# Design review: a nanobody against an NAD-dependent epimerase/dehydratase domain-containing protein

## The starting design and how it sits

The starting design is a nanobody (VHH) modelled against an NAD-dependent epimerase/dehydratase domain-containing protein from Bacteroidales, with its CDR3 loop lying along one of the target's strands.

Target sequence: MKSKILLTGATGYIGYNIAKQLLQTGYSLRFFVRNPKDCILGMNAEIITGDIRCYSDVENAVSGCDYVIHAAGLFTFDELRKEEIYDVNVNGTKNICEAVKKCNIKRLVYGK

Starting nanobody: QVQLQESGGGTVQPGGSLKLSCSAAPEIYLRYSLFGWFRQAPGQEREFVAGIIRTGGKTYYADSVKGRFTISRDNAMNAVYLQMNSVKAEDTAVYYCAATNVITTGGPAEYYPYWGQGTQVTVSS

Backbone model:
């Protein structure tokens, strides 16, 4: 079985570029997104939808994966969404860290 | 508590039409991103029929029903519909509504954690 990587934020600016890079690897991929956009629907990846601020959604997405790349907490220069992005980063990152510990994830990669 | 409720089943002549409805509790409708119709004939496994993504409305169909069946949803009514046109004898089955957050283009049924009780559709002369 190939190692499975969970990517959060695959439809965000930075996350989408990470998603494209990951598709060129041999890893099994899972994307966790709030709203499935057409840009990722054709990708060779399992797509699970949910709210990163909801712990049960995060636990479901993380369960069964080996690695997590948390890209939903990466900031951009898009100031129009600054407050929403900040709230997602705080509560969402807490949920990711808790799920990573509970689901025995081998490595979490994230940005500040 | 009924989480997904199908209605609209019945007997229809070959070549006829029938519209199925799936009513969801608001919290269930908003919780899930992909709604699907499956069907099961006696002695068969549940077969994917059609699916629709709630927010964007993108639709998916089994090859066996393309051009004859149309899936739709009404977000104000928390409902999903299956318009069955030009029905055939092989469309006779129990039809189930199901919901999931795993985006898939057609089954398998194990990706769907929530199911209705089913509604019988019988195509007979």
């Amino acid at each position: 079985m190939k190692s499975k990587i969970l990517l959060t934020g695959a439809t965000g600016y930075i996350g989408y570029n990470i998603a494209k890079q990951l598709l060129q690897t041999g890893y099994s991929l899972r994307f966790f997104v709030r709203n499935p956009k057409d840009c990722i629907l054709g990708m060779n990846a399992e797509i699970i939808t949910g709210d990163i601020r909801c712990y049960s959604d995060v636990e479901n997405a993380v369960s069964g994966c080996d690695y997590v790349i948390h890209a939903a907490g990466l900031f951009t220069f898009d100031e129009l969404r600054k407050e929403e992005i900040y709230d997602v980063n705080v509560n969402g990152t807490k949920n990711i860290c808790e799920a990573v510990k509970k689901c025995n994830i081998k490595r979490l990669v994230y940005g500040k | 508590q009924v989480q997904l409720q199908e209605s609209g089943g019945g007997t229809v002549q070959p070549g006829g039409s029938l519209k199925l409805s799936c009513s969801a509790a608001p919290e269930i409708y908003l919780r899930y991103s992909l709604f699907g119709w499956f069907r099961q004939a006696p002695g068969q496994e549940r077969e994917f029929v059609a699916g629709i993504i709630r927010t964007g409305g993108k639709t998916y169909y089994a090859d066996s029903v393309k051009g004859r069946f149309t899936i739709s949803r009404d977000n104000a009514m928390n409902a999903v519909y299956l318009q069955m046109n030009s029905v055939k004898a092989e469309d006779t089955a129990v039809y189930y509504c199901a919901a999931t957050n795993v985006i898939t283009t057609g089954g398998p049924a194990e990706y769907y954690p929530y199911w209705g009780q089913g509604t019988q559709v019988t195509v007979s002369s």

Residues are numbered sequentially along each chain, without an antibody numbering scheme. Every structure and every effect on binding described here is computed by a predictive model, and none is measured.

In CDR3, Asn101 and Ile103 form backbone-to-backbone hydrogen bonds with target Thr49 and Ile47, respectively. Asn101 also packs against Thr49 and hydrogen bonds to it through its side chain, while Ile103 rests among target Pro36, Ile47 and Thr49. From CDR1, Ser33 touches and hydrogen bonds to the same threonine, and Arg31 forms a salt bridge with Asp57 on a target helix. From CDR2, Ile53 and Lys58 lean on target Leu41, another helical residue.

## CDR1 and the target's Asp57

Arg31Lys, in CDR1, leaves predicted affinity essentially unchanged from the start. Lysine keeps the positive charge, but it loses arginine's salt bridge to target Asp57 and finds no lasting contact in its place. The bridge therefore seems to contribute little. The starting design remains the current lead.

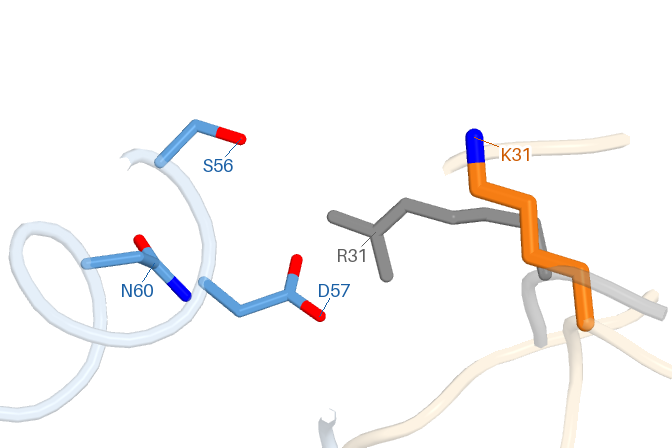
Arg31Lys near target Ser56, Asp57 and Asn60, with the old side chain in gray, the new one in orange and target residues in blue. In every panel, a dashed line is a polar contact in that particular model; only those that persist from model to model count as bonds in the text.

## CDR3 along the strand, CDR2 over Leu41

With Asn101Thr, in CDR3, the modelled interface deteriorates. Asparagine engages target Thr49 through both backbone and side chain, whereas the threonine variant cannot be placed on the target with confidence. Threonine can also form hydrogen bonds, but its shorter, branched side chain may not reach where the amide does.

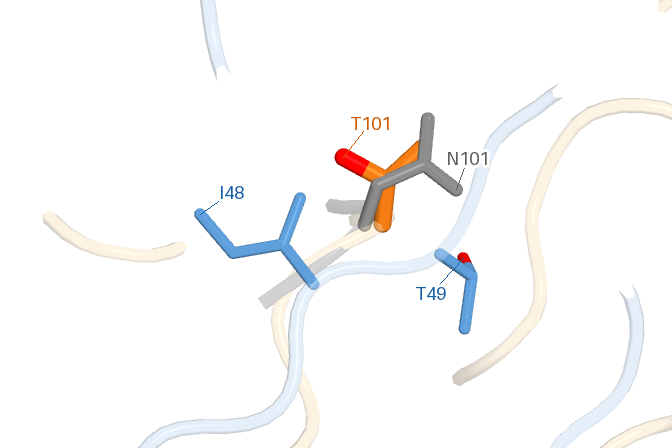
Asn101Thr beside target Ile48 and Thr49.

Asn101Leu comes out behind the starting design in the prediction. Leucine is close to asparagine in size and shape but has no polar group to offer target Thr49, and no reliable binding arrangement emerges. This suggests that filling the space is not enough without the side-chain hydrogen bond.

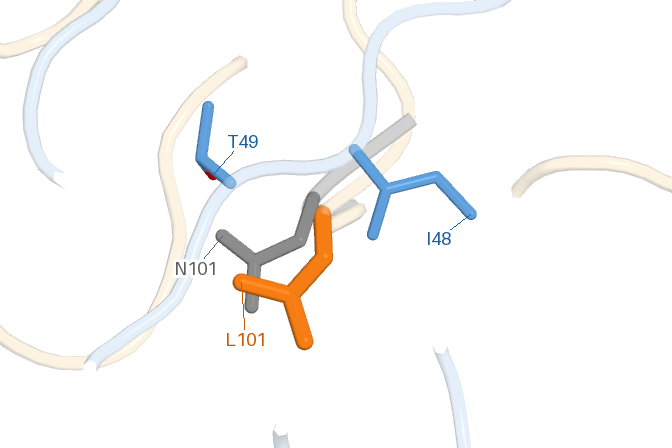
Asn101Leu laid onto the earlier design's pose, with target Ile48 and Thr49.

At the next CDR3 position, Val102Gly sharply decreases predicted affinity. Valine only grazes target Glu46, Ile47 and Ile48, yet without it the nanobody's placement becomes uncertain. Such light contacts do not explain so large a loss. One possibility is that glycine loosens the backbone between binder residues 101 and 103, both of which pair with the target strand.

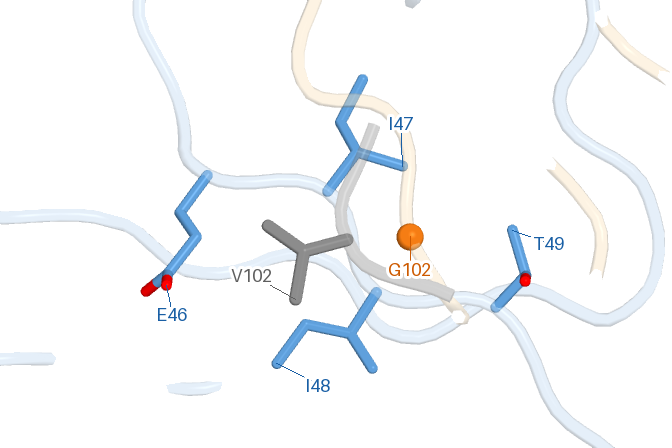
Val102Gly superimposed on the earlier design's pose, alongside target Glu46, Ile47, Ile48 and Thr49.

In CDR2, Lys58Met makes the modelled interface deteriorate. Lysine lies against target Leu41, and methionine might seem a natural partner for that nonpolar residue, but the variant has no dependable docking position. The contacts give no clear reason. Lysine's charge may be useful near target Asp38, although no salt bridge between them is seen.

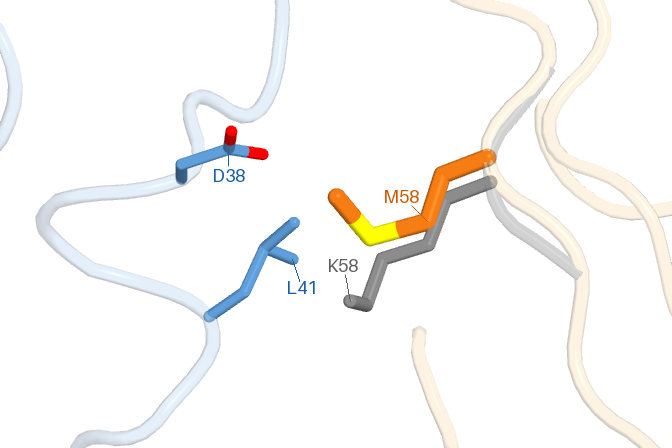
Lys58Met with target Asp38 and Leu41.

Back in CDR3, Asn101Lys decreases predicted affinity. The compact amide that bonds to target Thr49 gives way to a long, flexible, charged chain, and the model no longer settles on a bound arrangement. Lysine probably carries its polar end too far out to reproduce that bond.

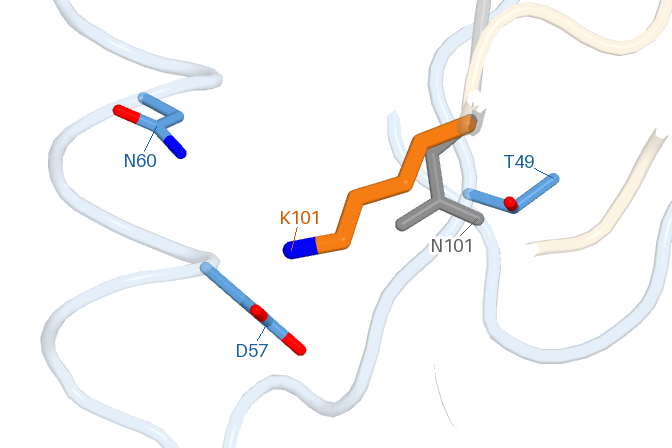
Asn101Lys placed on the earlier design's pose, with target Thr49, Asp57 and Asn60.

Asn101Tyr falls far behind the starting design in the prediction. Where asparagine fits closely against target Thr49, tyrosine yields no trustworthy fit. A rigid aromatic ring may be hard to accommodate at a point where the two backbones approach closely enough to hydrogen bond.

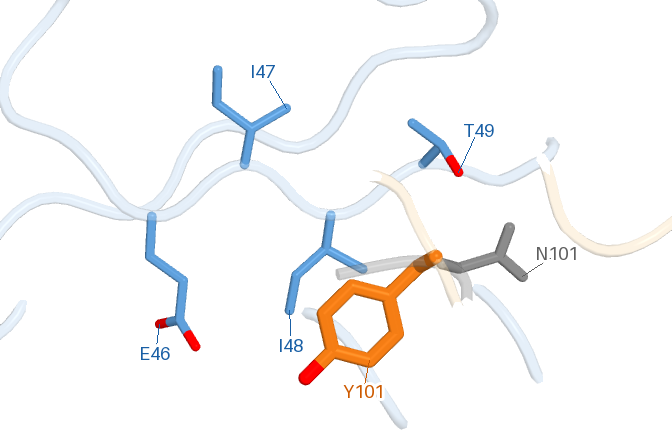
Asn101Tyr overlaid on the earlier design's pose, next to target Glu46, Ile47, Ile48 and Thr49.

Swapping in CDR2 again, Tyr60Gln brings a decrease in predicted affinity. Tyrosine makes only glancing contact with target Leu41, but the glutamine variant is not confidently docked. That contact alone hardly accounts for the result, and the ring may also support neighbouring binder residues.

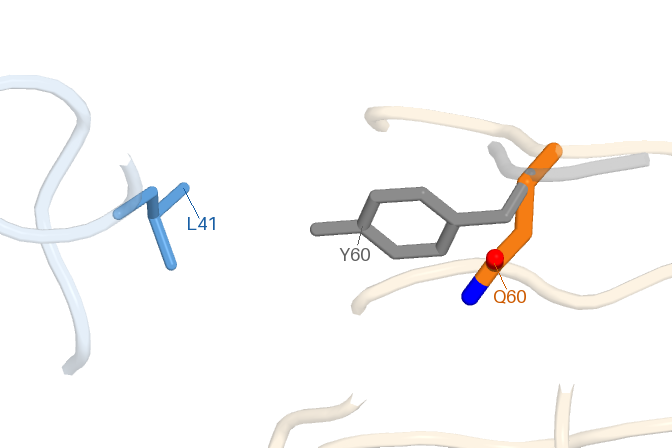
Tyr60Gln near target Leu41.

With Ile103Tyr, in CDR3, the modelled interface deteriorates. Isoleucine nestles against target Pro36, Ile47 and Thr49 while its backbone bonds to Ile47, and with tyrosine the position of the whole binder is in doubt. This largely nonpolar spot appears to suit a compact aliphatic group better than a long, flat ring. None of the swaps so far is carried forward.

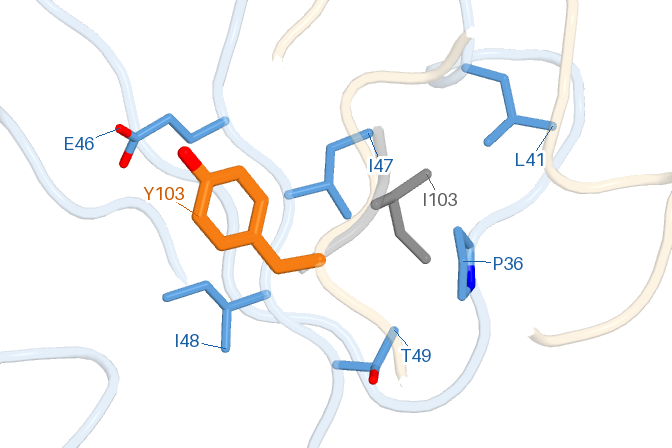
Ile103Tyr among target Pro36, Leu41, Glu46, Ile47, Ile48 and Thr49.

## The flanks: target Pro36, Leu41 and Asp57

Gly56Leu, in CDR2, increases predicted affinity over the starting design. Glycine has no side chain and no persistent contact with the target, whereas leucine reaches Pro36 in a target loop. Proline's ring offers a nonpolar surface, and covering it plausibly extends the patch already occupied by binder Ile103. This variant becomes the current lead.

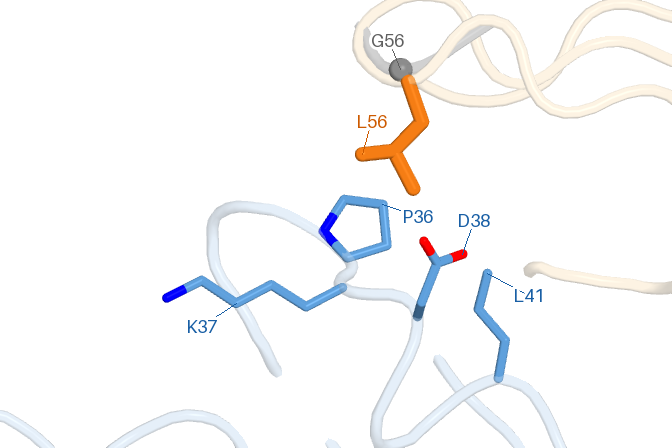
Gly56Leu beside target Pro36, Lys37, Asp38 and Leu41.

Arg31Lys, now made alongside Leu56, comes out about level with the current lead in the prediction. The salt bridge to target Asp57 dwindles to a faint contact. As in the starting design, losing it has little apparent cost, though both variants keep a positive charge and so leave open whether that charge matters. Arg31 stays in the binder.

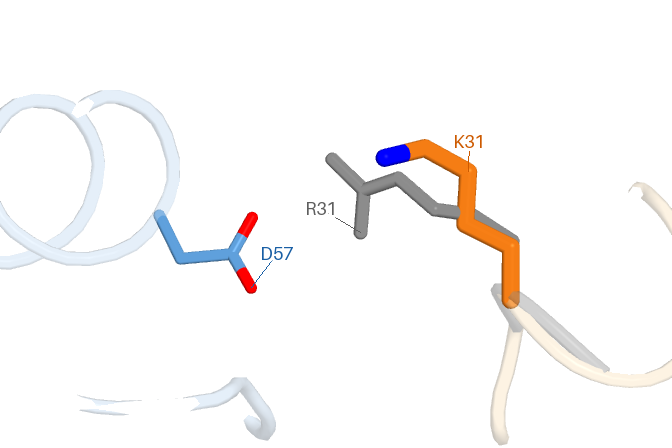
Arg31Lys with target Asp57.

Leu56Pro decreases predicted affinity relative to the current lead. Leucine's contact with target Pro36 is exchanged for a proline contact with target Leu41, which binder Ile53 and Lys58 already touch. The shorter reach may make this a poor trade, and proline could also constrain the CDR2 turn. Leucine is retained.

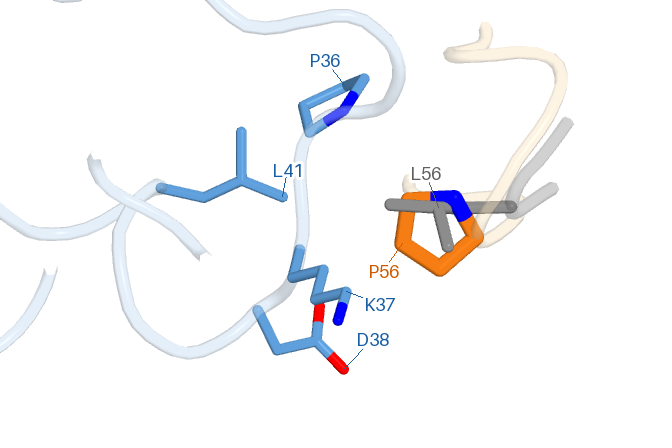
Leu56Pro near target Pro36, Lys37, Asp38 and Leu41.

Elsewhere in CDR2, Ile53Glu comes out behind in the prediction. Isoleucine sits against target Leu41, while glutamate holds no stable contact with the target, and the nanobody adopts a different pose. A carboxylate is costly to bury against a leucine, which is a likely reason for the rearrangement.

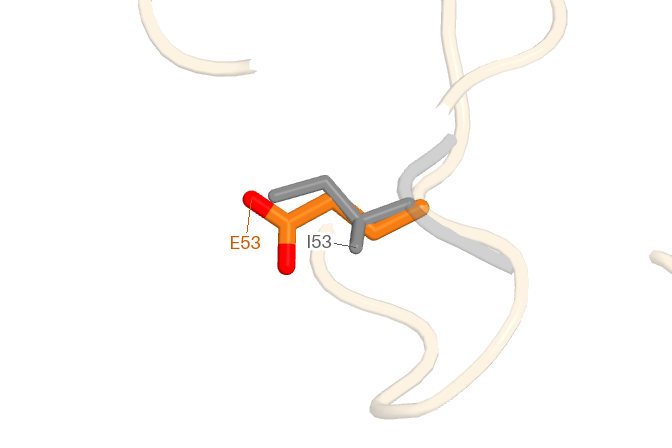
Ile53Glu with the old binder laid onto the new pose, where no target residue is close enough to be drawn.

## CDR3 at target Ile47 and Thr49

Asn101Tyr, repeated in the Leu56 design, makes the modelled interface deteriorate severely. In the current lead, Asn101 keeps its earlier contacts with target Thr49 and adds a further hydrogen bond to it from the binder backbone. The tyrosine variant again lacks a credible docking position, so the added CDR2 packing does not seem to compensate for disturbing this spot.

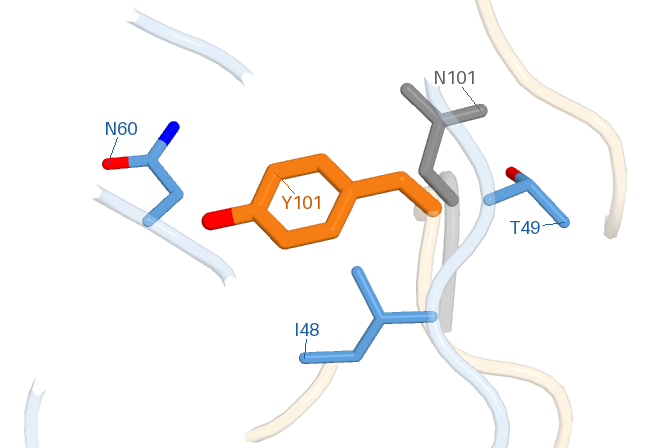
Asn101Tyr with target Ile48, Thr49 and Asn60.

For Ile103Phe, predicted affinity decreases steeply. Isoleucine's fit against target Pro36, Ile47 and Thr49 gives way to an unresolved placement. Phenylalanine is nonpolar and lacks tyrosine's hydroxyl, so the two aromatic swaps together point to ring size or shape as the likely problem.

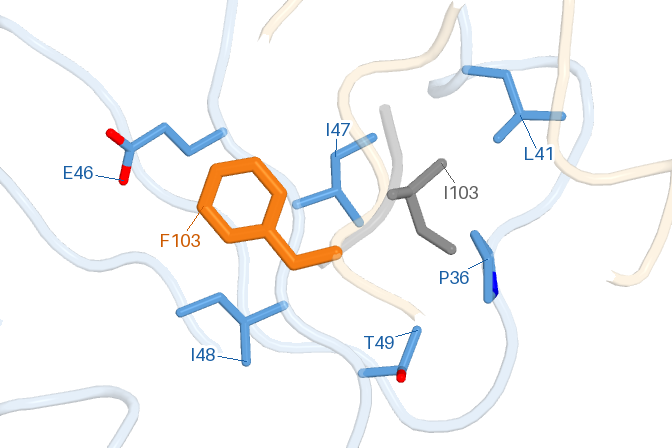
Ile103Phe among target Pro36, Leu41, Glu46, Ile47, Ile48 and Thr49.

Asn101Gly lands far behind the current lead in the prediction. Glycine could in principle keep the backbone hydrogen bonds to target Thr49, but the model finds no convincing complex. Removing the side chain thus hurts, as does replacing it with threonine, leucine, lysine or tyrosine. The simplest reading is that asparagine supplies the needed combination of length and hydrogen bonding, and perhaps also steadies the loop.

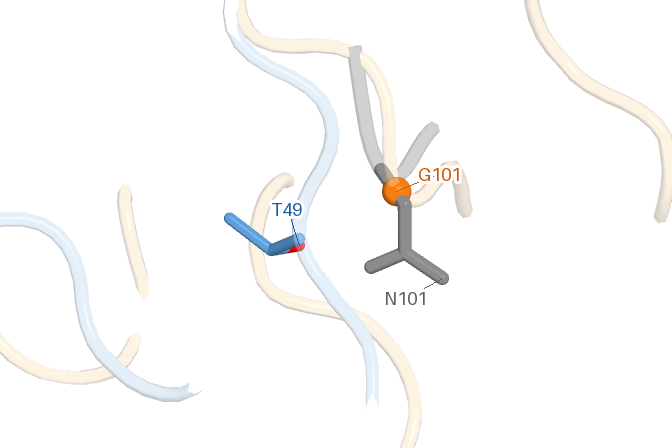
Asn101Gly beside target Thr49.

## The strand surface at target Arg30, Glu46 and Ile48

With Val102Trp, in CDR3, the modelled interface improves. Valine just brushes target Ile47 and Ile48 in the current lead, whereas tryptophan spreads across target Arg30, Glu46 and Ile48. Its broad indole ring can cover both the isoleucine and the hydrocarbon portions of the charged side chains, which probably explains the gain. The current lead now carries Gly56Leu + Val102Trp.

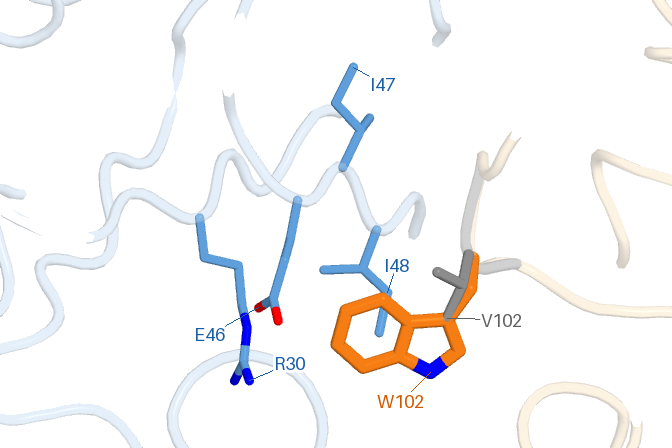
Val102Trp with target Arg30, Glu46, Ile47 and Ile48.

Trp102Tyr decreases predicted affinity from that level. Tyrosine stays against target Ile48 but gives up the packing with Arg30 and Glu46. Elsewhere, binder Ile103 gains contact with target Leu41, and binder Thr104 hydrogen bonds to the backbone of target Ile47, yet these additions do not make up the difference. The breadth of the ring seems to matter more than aromatic character alone, and tryptophan is kept.

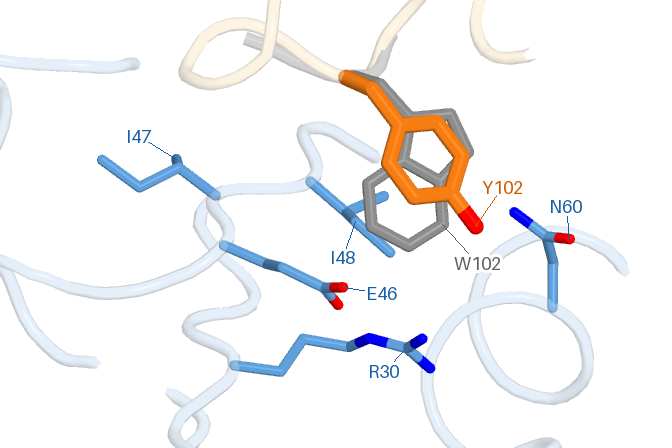
Trp102Tyr near target Arg30, Glu46, Ile47, Ile48 and Asn60.

Further along CDR3, Tyr111Arg comes out ahead of the current lead in the prediction. Tyrosine has no consistent contact with the target, while arginine forms a salt bridge with target Glu46, and binder Trp102 now also rests on target Ile47. The new positive charge lies close to that of target Arg30, but the salt bridge and extra packing appear to outweigh any repulsion. The swap is carried forward.

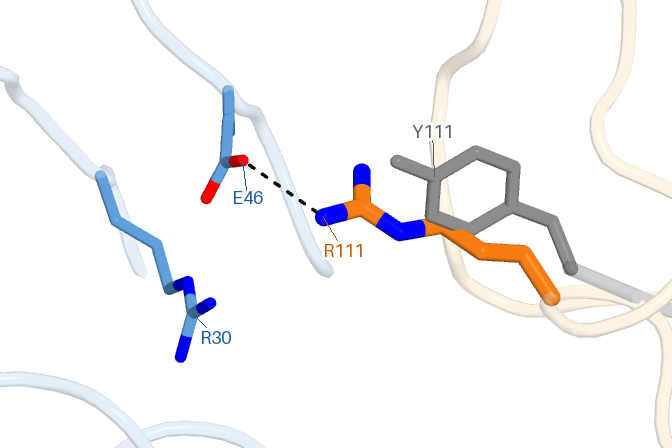
Tyr111Arg beside target Arg30 and Glu46.

## The interface as a whole

The best design overall is Gly56Leu + Val102Trp + Tyr111Arg. It comes out far ahead of the start in the prediction, although confidence in its modelled interface is only moderate. The main contacts of the starting design persist, and binder Leu56 now lies against target Lys37 instead of the neighbouring Pro36.

Final nanobody: QVQLQESGGGTVQPGGSLKLSCSAAPEIYLRYSLFGWFRQAPGQEREFVAGIIRTLGKTYYADSVKGRFTISRDNAMNAVYLQMNSVKAEDTAVYYCAATNWITTGGPAERYPYWGQGTQVTVSS

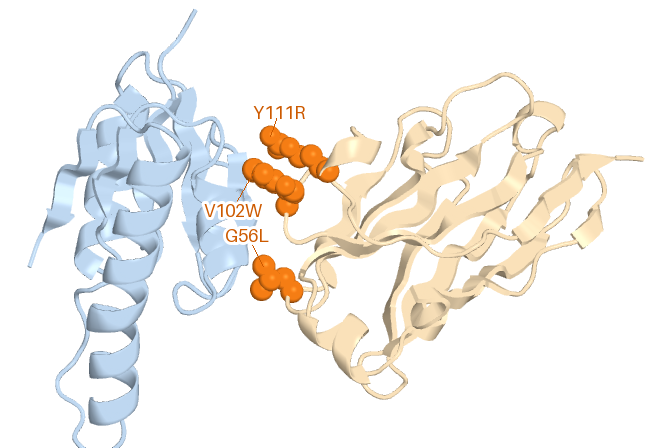
The whole final complex, with the target in pale blue, the binder in pale orange and the side chains that differ from the start as orange spheres.

The predictions favor a binder that pairs its CDR3 backbone with the target strand at Ile47 and Thr49. Asparagine at binder position 101 and isoleucine at 103 carry this core, and each is preferred to every replacement tried. Between them, position 102 does best with tryptophan, broad enough to span target Arg30, Glu46 and Ile48. Arginine at binder position 111 adds a charged partner for Glu46.

On the CDR2 side, the predictions favor nonpolar Ile53 against target Leu41, with binder Lys58 and Tyr60 left in place and a leucine at 56 to reach the target's Pro36–Lys37 loop. Binder position 31 accepts arginine or lysine about equally. The binder changes they disfavor are glycine at 101 or 102, aromatic rings at 101 or 103, proline at 56 and a negative charge at 53. Light contact is no assurance that a residue can be changed freely, since both Val102Gly and Tyr60Gln cost predicted affinity.